Designing a minibinder against an EthD family reductase

The target is an EthD family reductase from Nitriliruptoria.

Target sequence: MKGRAEPPKNGASVAKLVVLYTKPEDIEGFDEYYRQTHMPLARRIAGARWSLTRITGTPRGGEAPYFLMAQASFDSDEVMQSALMSPEMRETGKDAAQMVQRFGNQATMLLGSDLQ

Starting binder: GESLLEEAARLLRRLARRYPREFQSQLRSKIRELLRAVRRLAEGEDPDEEAEAIQDALADILYLLMMGQTGDPDDDERLTASTFYREAEEALSA

Structure prediction before any mutation:
């Protein structure tokens, strides 16, 4: 067997839901709410594997335009689309909308797929 | 009273028209649900049940507004939940 690279996999790429939050007016309150209330709801979404990243700045320094990036990974676009229609996603999304209204920031939801 | 609810309904329906067409009927339906619950609460119906219905309808509206974002920051600032929330609060306070 020659040591050739395997051909690209046919079928589904990992799908991503990316939520970008701008900086809230009350950082401590937002972080507490996010950890204690919001993420427990998000973890109920079937098939979602969450990664949370605090945005700390830019290479030039200074304040970045975002504060927090939340990423959910799904095994395929089909799995992600099913999750987006689920009651758990609806509950989590409604909580996110109320949360950013309460803490004076914004959330932007983006869909994507991993490149390979 | 009742005239305040009618004014709020008109303002909320005007705001909904600023959103993409595919979301307008869903937004209008949820705004109607919100206003019905507010009216029932004002008329002395079950206060806990109607307060819960109001909160649920508001949450649905806010989520629909977020889902209707285009990913273009300039457009999405016009369509933010904050804008809707301020318009709704102003209408309900009048």
């Amino acid at each position: 067997m020659k040591g050739r690279a395997e051909p690209p996999k046919n079928g589904a790429s990992v799908a991503k839901l990316v939520v970008l939050y701008t900086k809230p007016e009350d950082i401590e309150g937002f972080d507490e709410y996010y950890r204690q209330t919001h993420m427990p709801l998000a973890r109920r979404i079937a098939g979602a594997r969450w990664s949370l990243t605090r945005i700390t700045g830019t290479p030039r320094g200074g304040e970045a335009p975002y504060f927090l990036m939340a990423q959910a990974s799904f095994d395929s676009d089909e799995v992600m689309q099913s999750a987006l229609m689920s009651p758990e996603m609806r509950e989590t999304g409604k909580d996110a909308a109320q949360m950013v209204q309460r803490f004076g920031n914004q959330a932007t939801m983006l869909l994507g797929s991993d490149l390979q | 009273g009742e005239s305040l609810l009618e004014e709020a309904a008109r303002l909320l329906r005007r705001l909904a028209r600023r959103y993409p067409r595919e979301f307008q009927s869903q937004l209008r339906s949820k705004i109607r649900e919100l206003l019905r619950a507010v009216r029932r609460l004002a008329e002395g119906e079950d206060p806990d049940e109607e307060a819960e219905a109001i909160q649920d309808a508001l949450a649905d509206i806010l989520y629909l507004l977020m889902m209707g974002q285009t990913g273009d920051p300039d457009d999405d600032e016009r369509l933010t939940a904050s804008t809707f929330y301020r318009e709704a609060e102003e209408a309900l306070s009048a």

All structures and outcomes here come from computation, and none has been measured in an experiment.

Trial 1. Y63R/E77R/A81L, placed in the starting design, shifts predicted binding unfavorably. Y63, on the binder's helix 3, lies against the target's helical G93 and K94 and its strand residue M109, while E77 and A81 on helix 4 make little or no contact. The variant has no reliable pose. An arginine at 63 may be repelled by the target's K94, though any of the edits could be responsible.

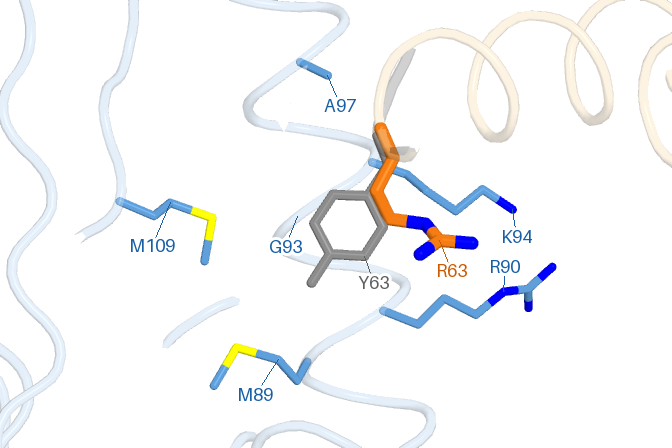
Y63R is overlaid on the earlier pose near target G93, K94 and M109, with the old side chain gray, the new one orange and target residues blue. Throughout, dashed lines are the polar contacts of just the one model drawn; some don't hold up in repeat predictions, and the text doesn't count them.

Trial 2. With D60W/L62M/E77D, the starting design is expected to remain the better binder. D60, on helix 3, forms salt bridges with the target's R90 and K94, while L62 only grazes target A97. The variant cannot be placed with confidence. Trading the carboxylate for a bulky, neutral ring is the likeliest cause.

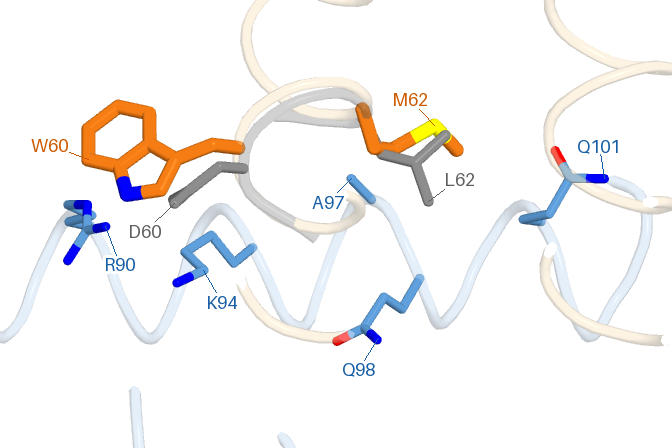
D60W and L62M are overlaid on the earlier pose near target R90, K94, A97 and Q98.

Trial 3. It would seem that A59T/L62V/M66N leaves predicted affinity lower. On helix 3, A59 rests against the target's K94 and Q98, and M66 against its strand residue A107. No dependable pose remains. Branched threonine may crowd the target helix, and polar asparagine may be a poor partner for the methyl group of A107.

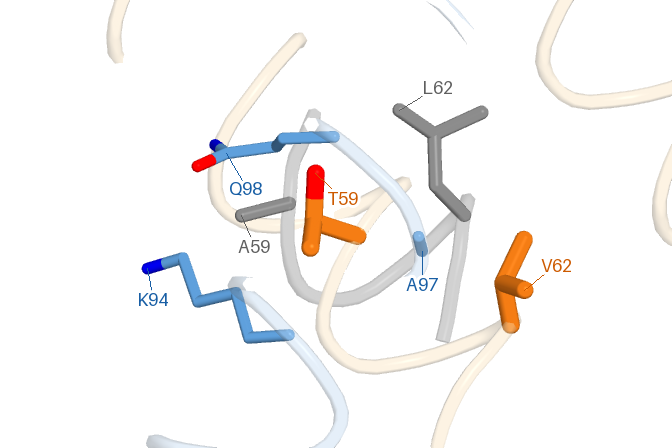
A59T and L62V are shown with target K94, A97 and Q98.

Trial 4. L15V/Q26E/M67V leaves modelled binding about where it was, and is not kept. Positions 15 and 26, on helices 1 and 2, have no lasting target contact before or after. At 67, on helix 3, valine brushes target M109 just as methionine does, so the interface hardly changes.

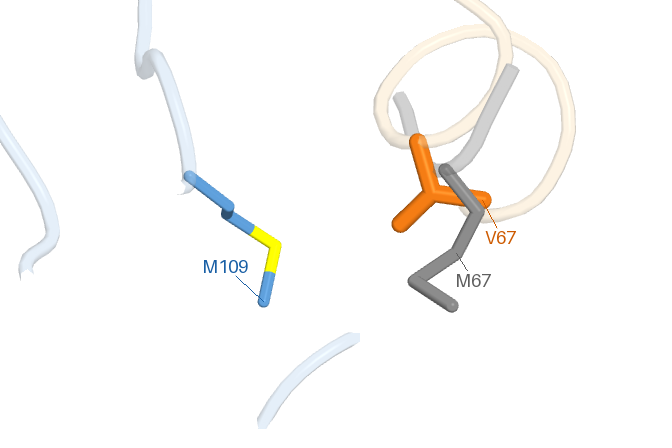
M67V is shown with target M109.

Trial 5. With E77Y, the starting design is roughly matched as a predicted binder, and stays in place. The glutamate only skims Q106 in a target loop, and the tyrosine finds no stable partner. A large ring seems to add little where it has nothing to lie against.

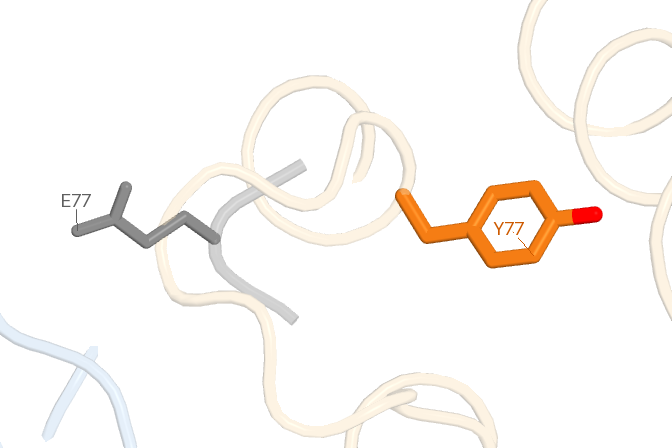
E77Y is shown with the old binder overlaid on the new pose and no target residue near enough to draw.

Trial 6. A81T appears to leave computed affinity lower. A81 has no persistent contact with the target, yet with threonine the complex can no longer be modelled confidently. The contacts do not explain this loss.

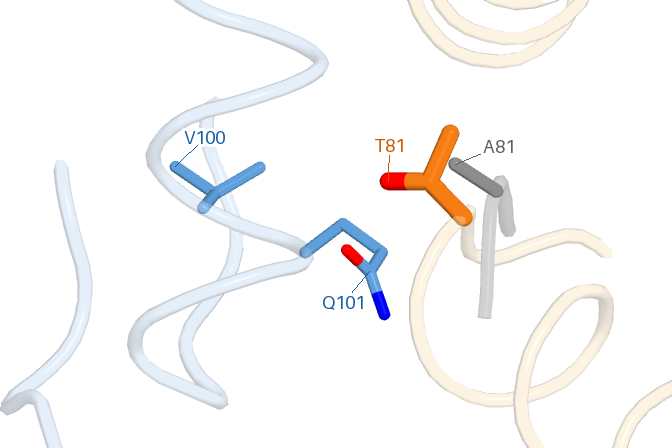
A81T is shown with target V100 and Q101.

Trial 7. S3E/A59G/T80V shifts predicted binding favorably, and by a large margin. Position 3, on helix 1, stays out of the interface, and position 80, on helix 4, gives up a faint contact with target Q106. G59 only grazes the target's K94 and Q98, where alanine pressed against them. Elsewhere on helix 4, R78 now meets target Q106 and Y85 reaches target R102. Removing the methyl group at 59 may let the helices settle together, but no variant isolates that edit. All three edits are carried forward.

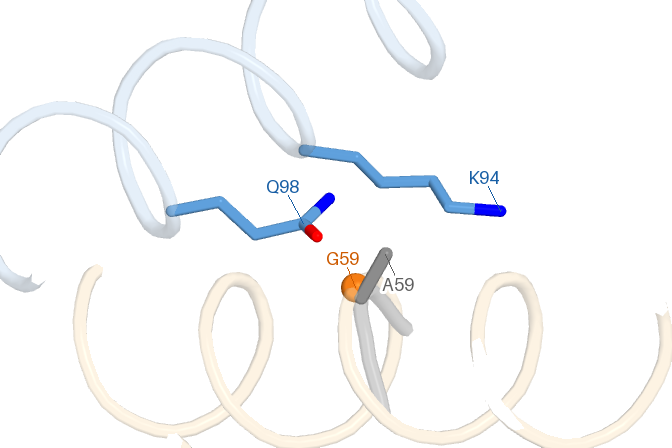
A59G is shown with target K94 and Q98.

Trial 8. With G59Y/D72G/Y85N, the best design so far is expected to remain by far the better binder. Y59 lies against the target's A97 and Q98, but the pose shifts: L62 loses its hold on those same residues, and R78 leaves target Q106. In the binder's loop, G72 lacks the hydrogen bond that D72 makes to target T108. N85 gives up the tyrosine's contacts with target Q101 and R102. The ring at 59 may act as a wedge, though the other losses could matter as much.

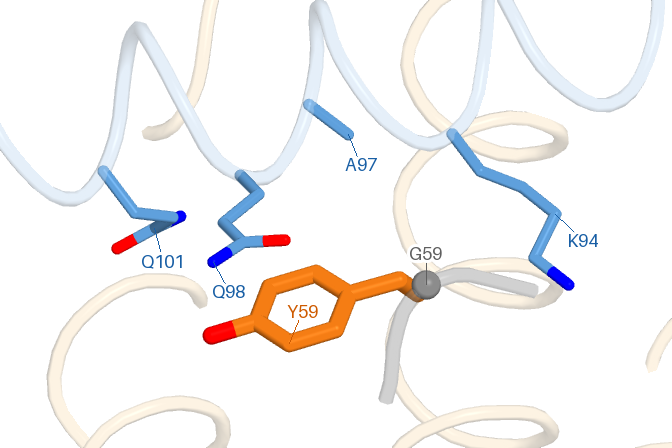
G59Y is shown with target K94, A97, Q98 and Q101.

Trial 9. It would seem that Q55L/A81Q/Y85Q leaves predicted affinity much lower, with no trustworthy pose. Binder Q55, on helix 3, and A81 are only in glancing contact with the target's Q98 and Q101, respectively. Y85 has the most to lose, since glutamine cannot offer the broad, flat face that it lays against target Q101 and R102.

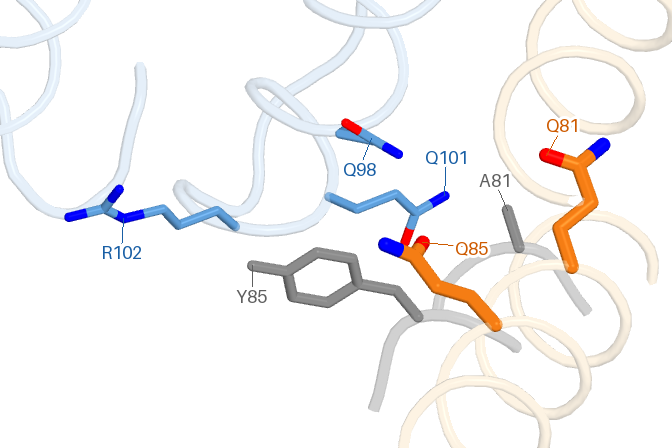
Y85Q and A81Q are shown with target Q98, Q101 and R102.

Trial 10. Q55F/Y63F/P73S shifts modelled binding very unfavorably, and the pose becomes uncertain. F63 retains the ring that sits on target G93, K94 and M109, but lacks the hydroxyl. S73 replaces a rigid loop proline that rests on target Q106, and F55 adds bulk beside target Q98. The result cannot be assigned to any one of them.

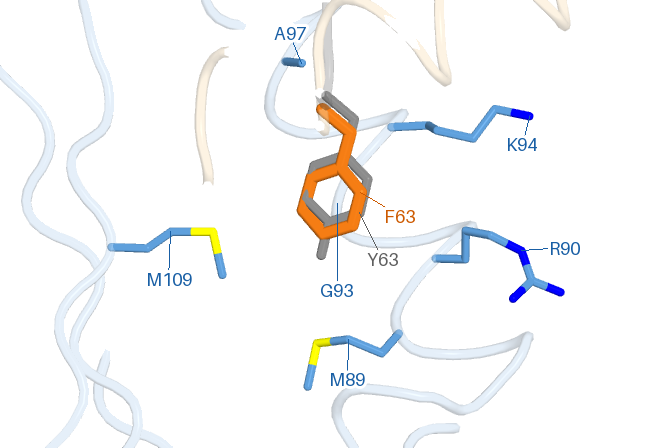
Y63F is shown with target R90, G93, K94 and M109.

Trial 11. With D60E, the best design so far is predicted to remain much the better binder. Glutamate preserves the salt bridges with target R90 and K94, and M67 even gains contact with target M109. However, L62 comes away from target A97, and Y85 from target R102. The extra methylene may nudge helix 3 out of position, which suggests that side-chain length matters here as well as charge.

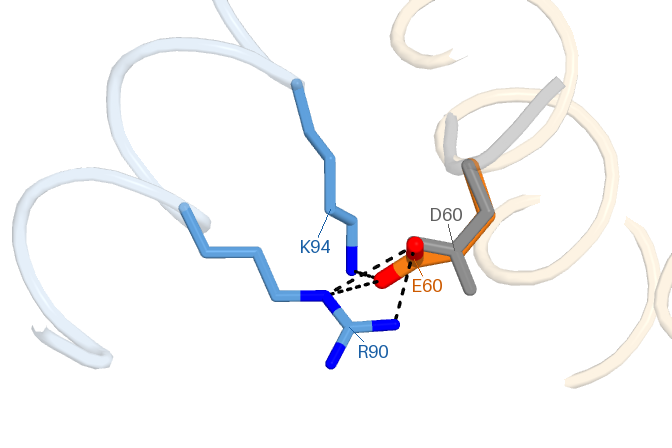
D60E is shown with target R90 and K94.

Trial 12. D72P appears to leave computed affinity higher, and is carried forward. The aspartate's hydrogen bond to target T108 disappears, and proline makes only light contact with the target's Y66 and T108, so the contacts do not account for the gain. Proline restricts the backbone, and may hold the loop between helices 3 and 4 in a shape suited to binding.

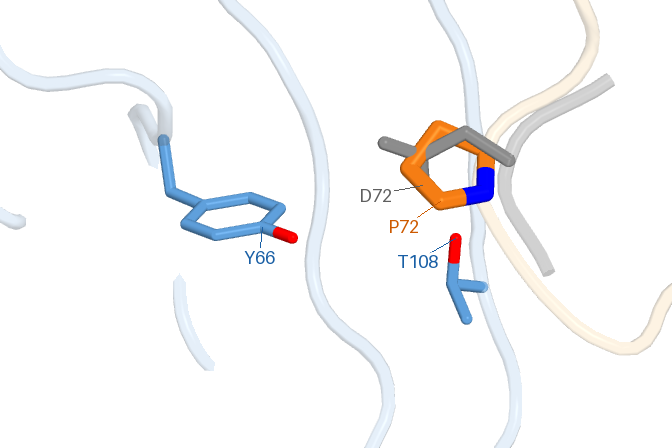
D72P is shown with target Y66 and T108.

Trial 13. D56F/D60N/L62F shifts predicted binding very unfavorably, leaving no credible pose. D56, on helix 3, has a salt bridge and a backbone hydrogen bond with target K94, and D60 pairs with target R90 and K94. The edits remove both negative charges from this basic patch. They also put a larger ring where L62 fits against target A97, Q98 and Q101. Lost charge pairing and crowding may both contribute.

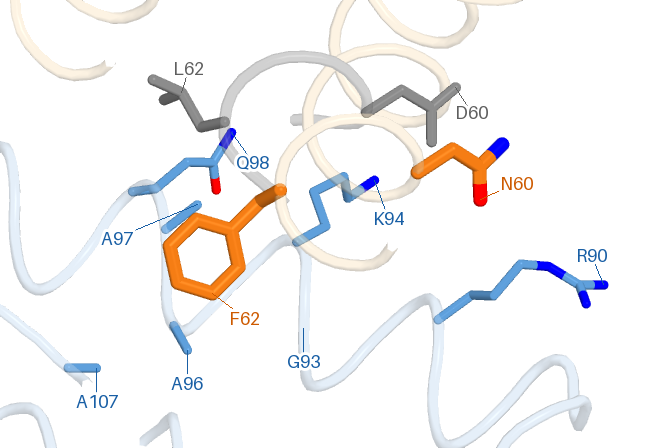
L62F and D60N are shown with target R90, K94, A97 and Q98.

Trial 14. With M67R/A81T/E89Q, the best design so far is outperformed in the prediction, and all three edits are kept. R67 brushes target M109 and T81 brushes target Q101, as their predecessors do. Position 89, on helix 4, stays clear of the target, and Y85 loses contact with target R102. These contacts leave the gain unexplained. A81T alone is unfavorable in trial 6, so its effect either depends on the surrounding sequence or is outweighed here.

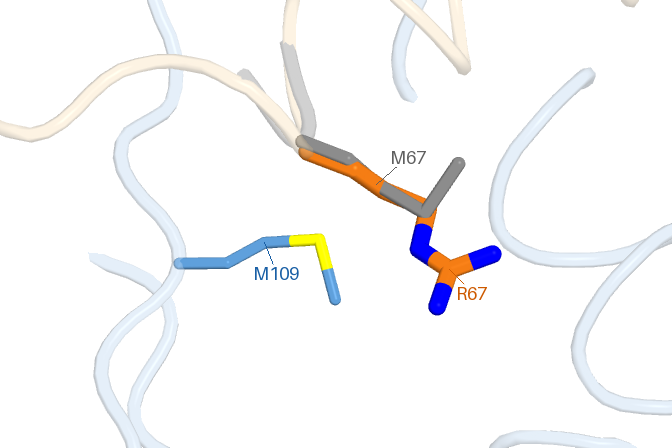
M67R is shown with target M109.

Trial 15. It would seem that M66D/R67I/T81A leaves predicted affinity far lower, and no pose can be trusted. Binder M66 by now spans the target's G93, A97, A107 and M109, a largely nonpolar patch between helix and strand. Aspartate would bury a charge there without a partner. That is the most plausible cause, although the edits at 67 and 81 also remove residues adopted in trial 14.

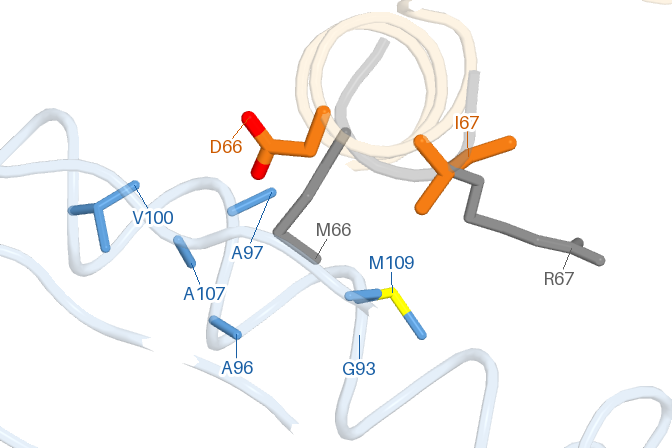
M66D and R67I are overlaid on the earlier pose near target G93, A97, A107 and M109.

Trial 16. G59D/D60L/R67Q shifts modelled binding unfavorably. D59 lies against target K94 and Q98 without forming a salt bridge, and L60 only skims target R90 and K94. D56 also loses its salt bridge with target R90. Q67 still grazes target M109, and Y85 regains target R102. An acid at 59 apparently cannot stand in for the one at 60.

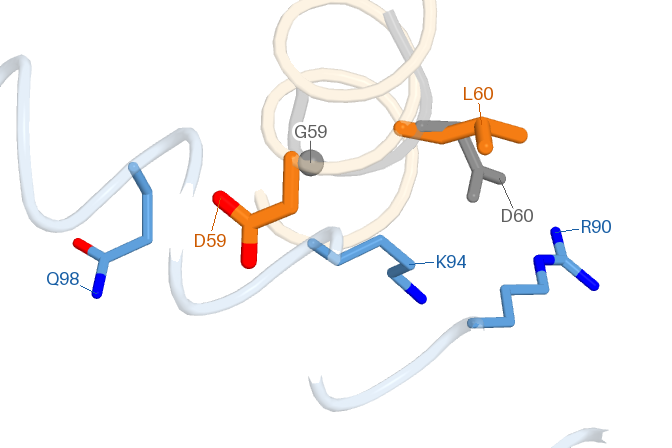
D60L and G59D are shown with target R90, K94 and Q98.

Trial 17. With Q69A, the best design so far is about matched in predicted binding, and the edit is not adopted. This loop glutamine makes only marginal contact with target A107, which alanine gives up. Y85 again reaches target R102, so that contact seems to come and go without deciding the outcome.

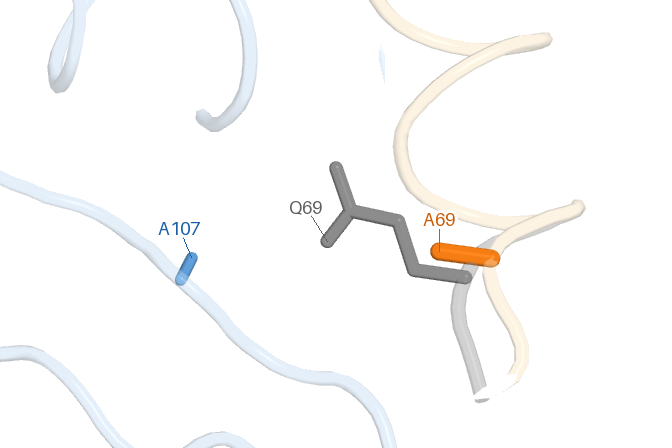
Q69A is shown with target A107.

Trial 18. R32A/M66I/A88V appears to leave computed affinity about where it was, and is not kept. Positions 32 and 88, on helices 2 and 4, remain outside the interface. I66 holds on to target A97 and M109 but not G93 or A107, and D56 loses its salt bridge with target R90. A shorter hydrophobic side chain seems to serve adequately at 66.

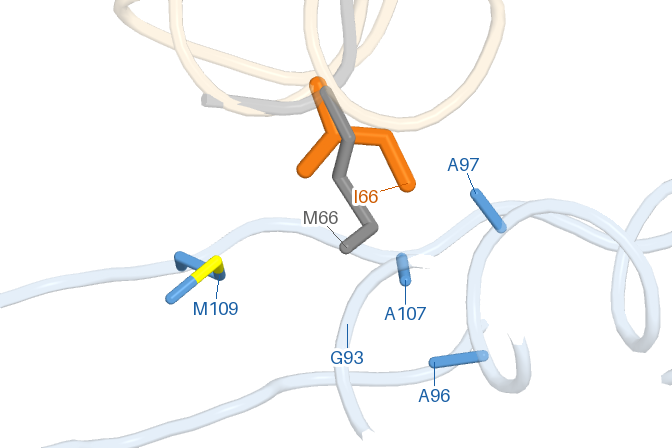
M66I is shown with target G93, A97, A107 and M109.

The best design overall is the one from trial 14, carrying S3E/A59G/M67R/D72P/T80V/A81T/E89Q. Its interface is modelled with confidence, and it is predicted to bind far better than the starting design.

Final binder: GEELLEEAARLLRRLARRYPREFQSQLRSKIRELLRAVRRLAEGEDPDEEAEAIQDALGDILYLLMRGQTGPPDDDERLVTSTFYREAQEALSA

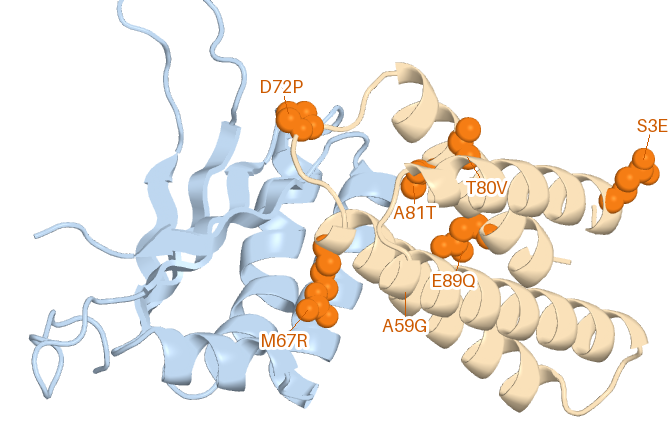
The final complex is shown with the target pale blue, the binder pale orange and the side chains that differ from the start as orange spheres.

For this target, the predictions favor an interface carried by the binder's helix 3. Acidic side chains at 56 and 60 pair with the target's R90 and K94, and aspartate is strongly preferred to glutamate at 60. Binder L62 lies against target A97, Q98 and Q101, and Y63 against target G93, K94 and M109. Position 66 suits a hydrophobic residue, methionine or isoleucine, facing target A97 and M109. Beyond helix 3, proline is favored at 72, binder P73 and R78 rest on target Q106, and Y85 rests on target Q101. Glycine at 59 belongs to the largest predicted gain, though it is never tested alone.

The predictions argue against bulk at 59, removing the acids, polar or charged residues at 66, and replacing L62, Y63 or Y85. Most of these warnings come from combined edits, so they are less certain than the single-edit results at 60 and 72.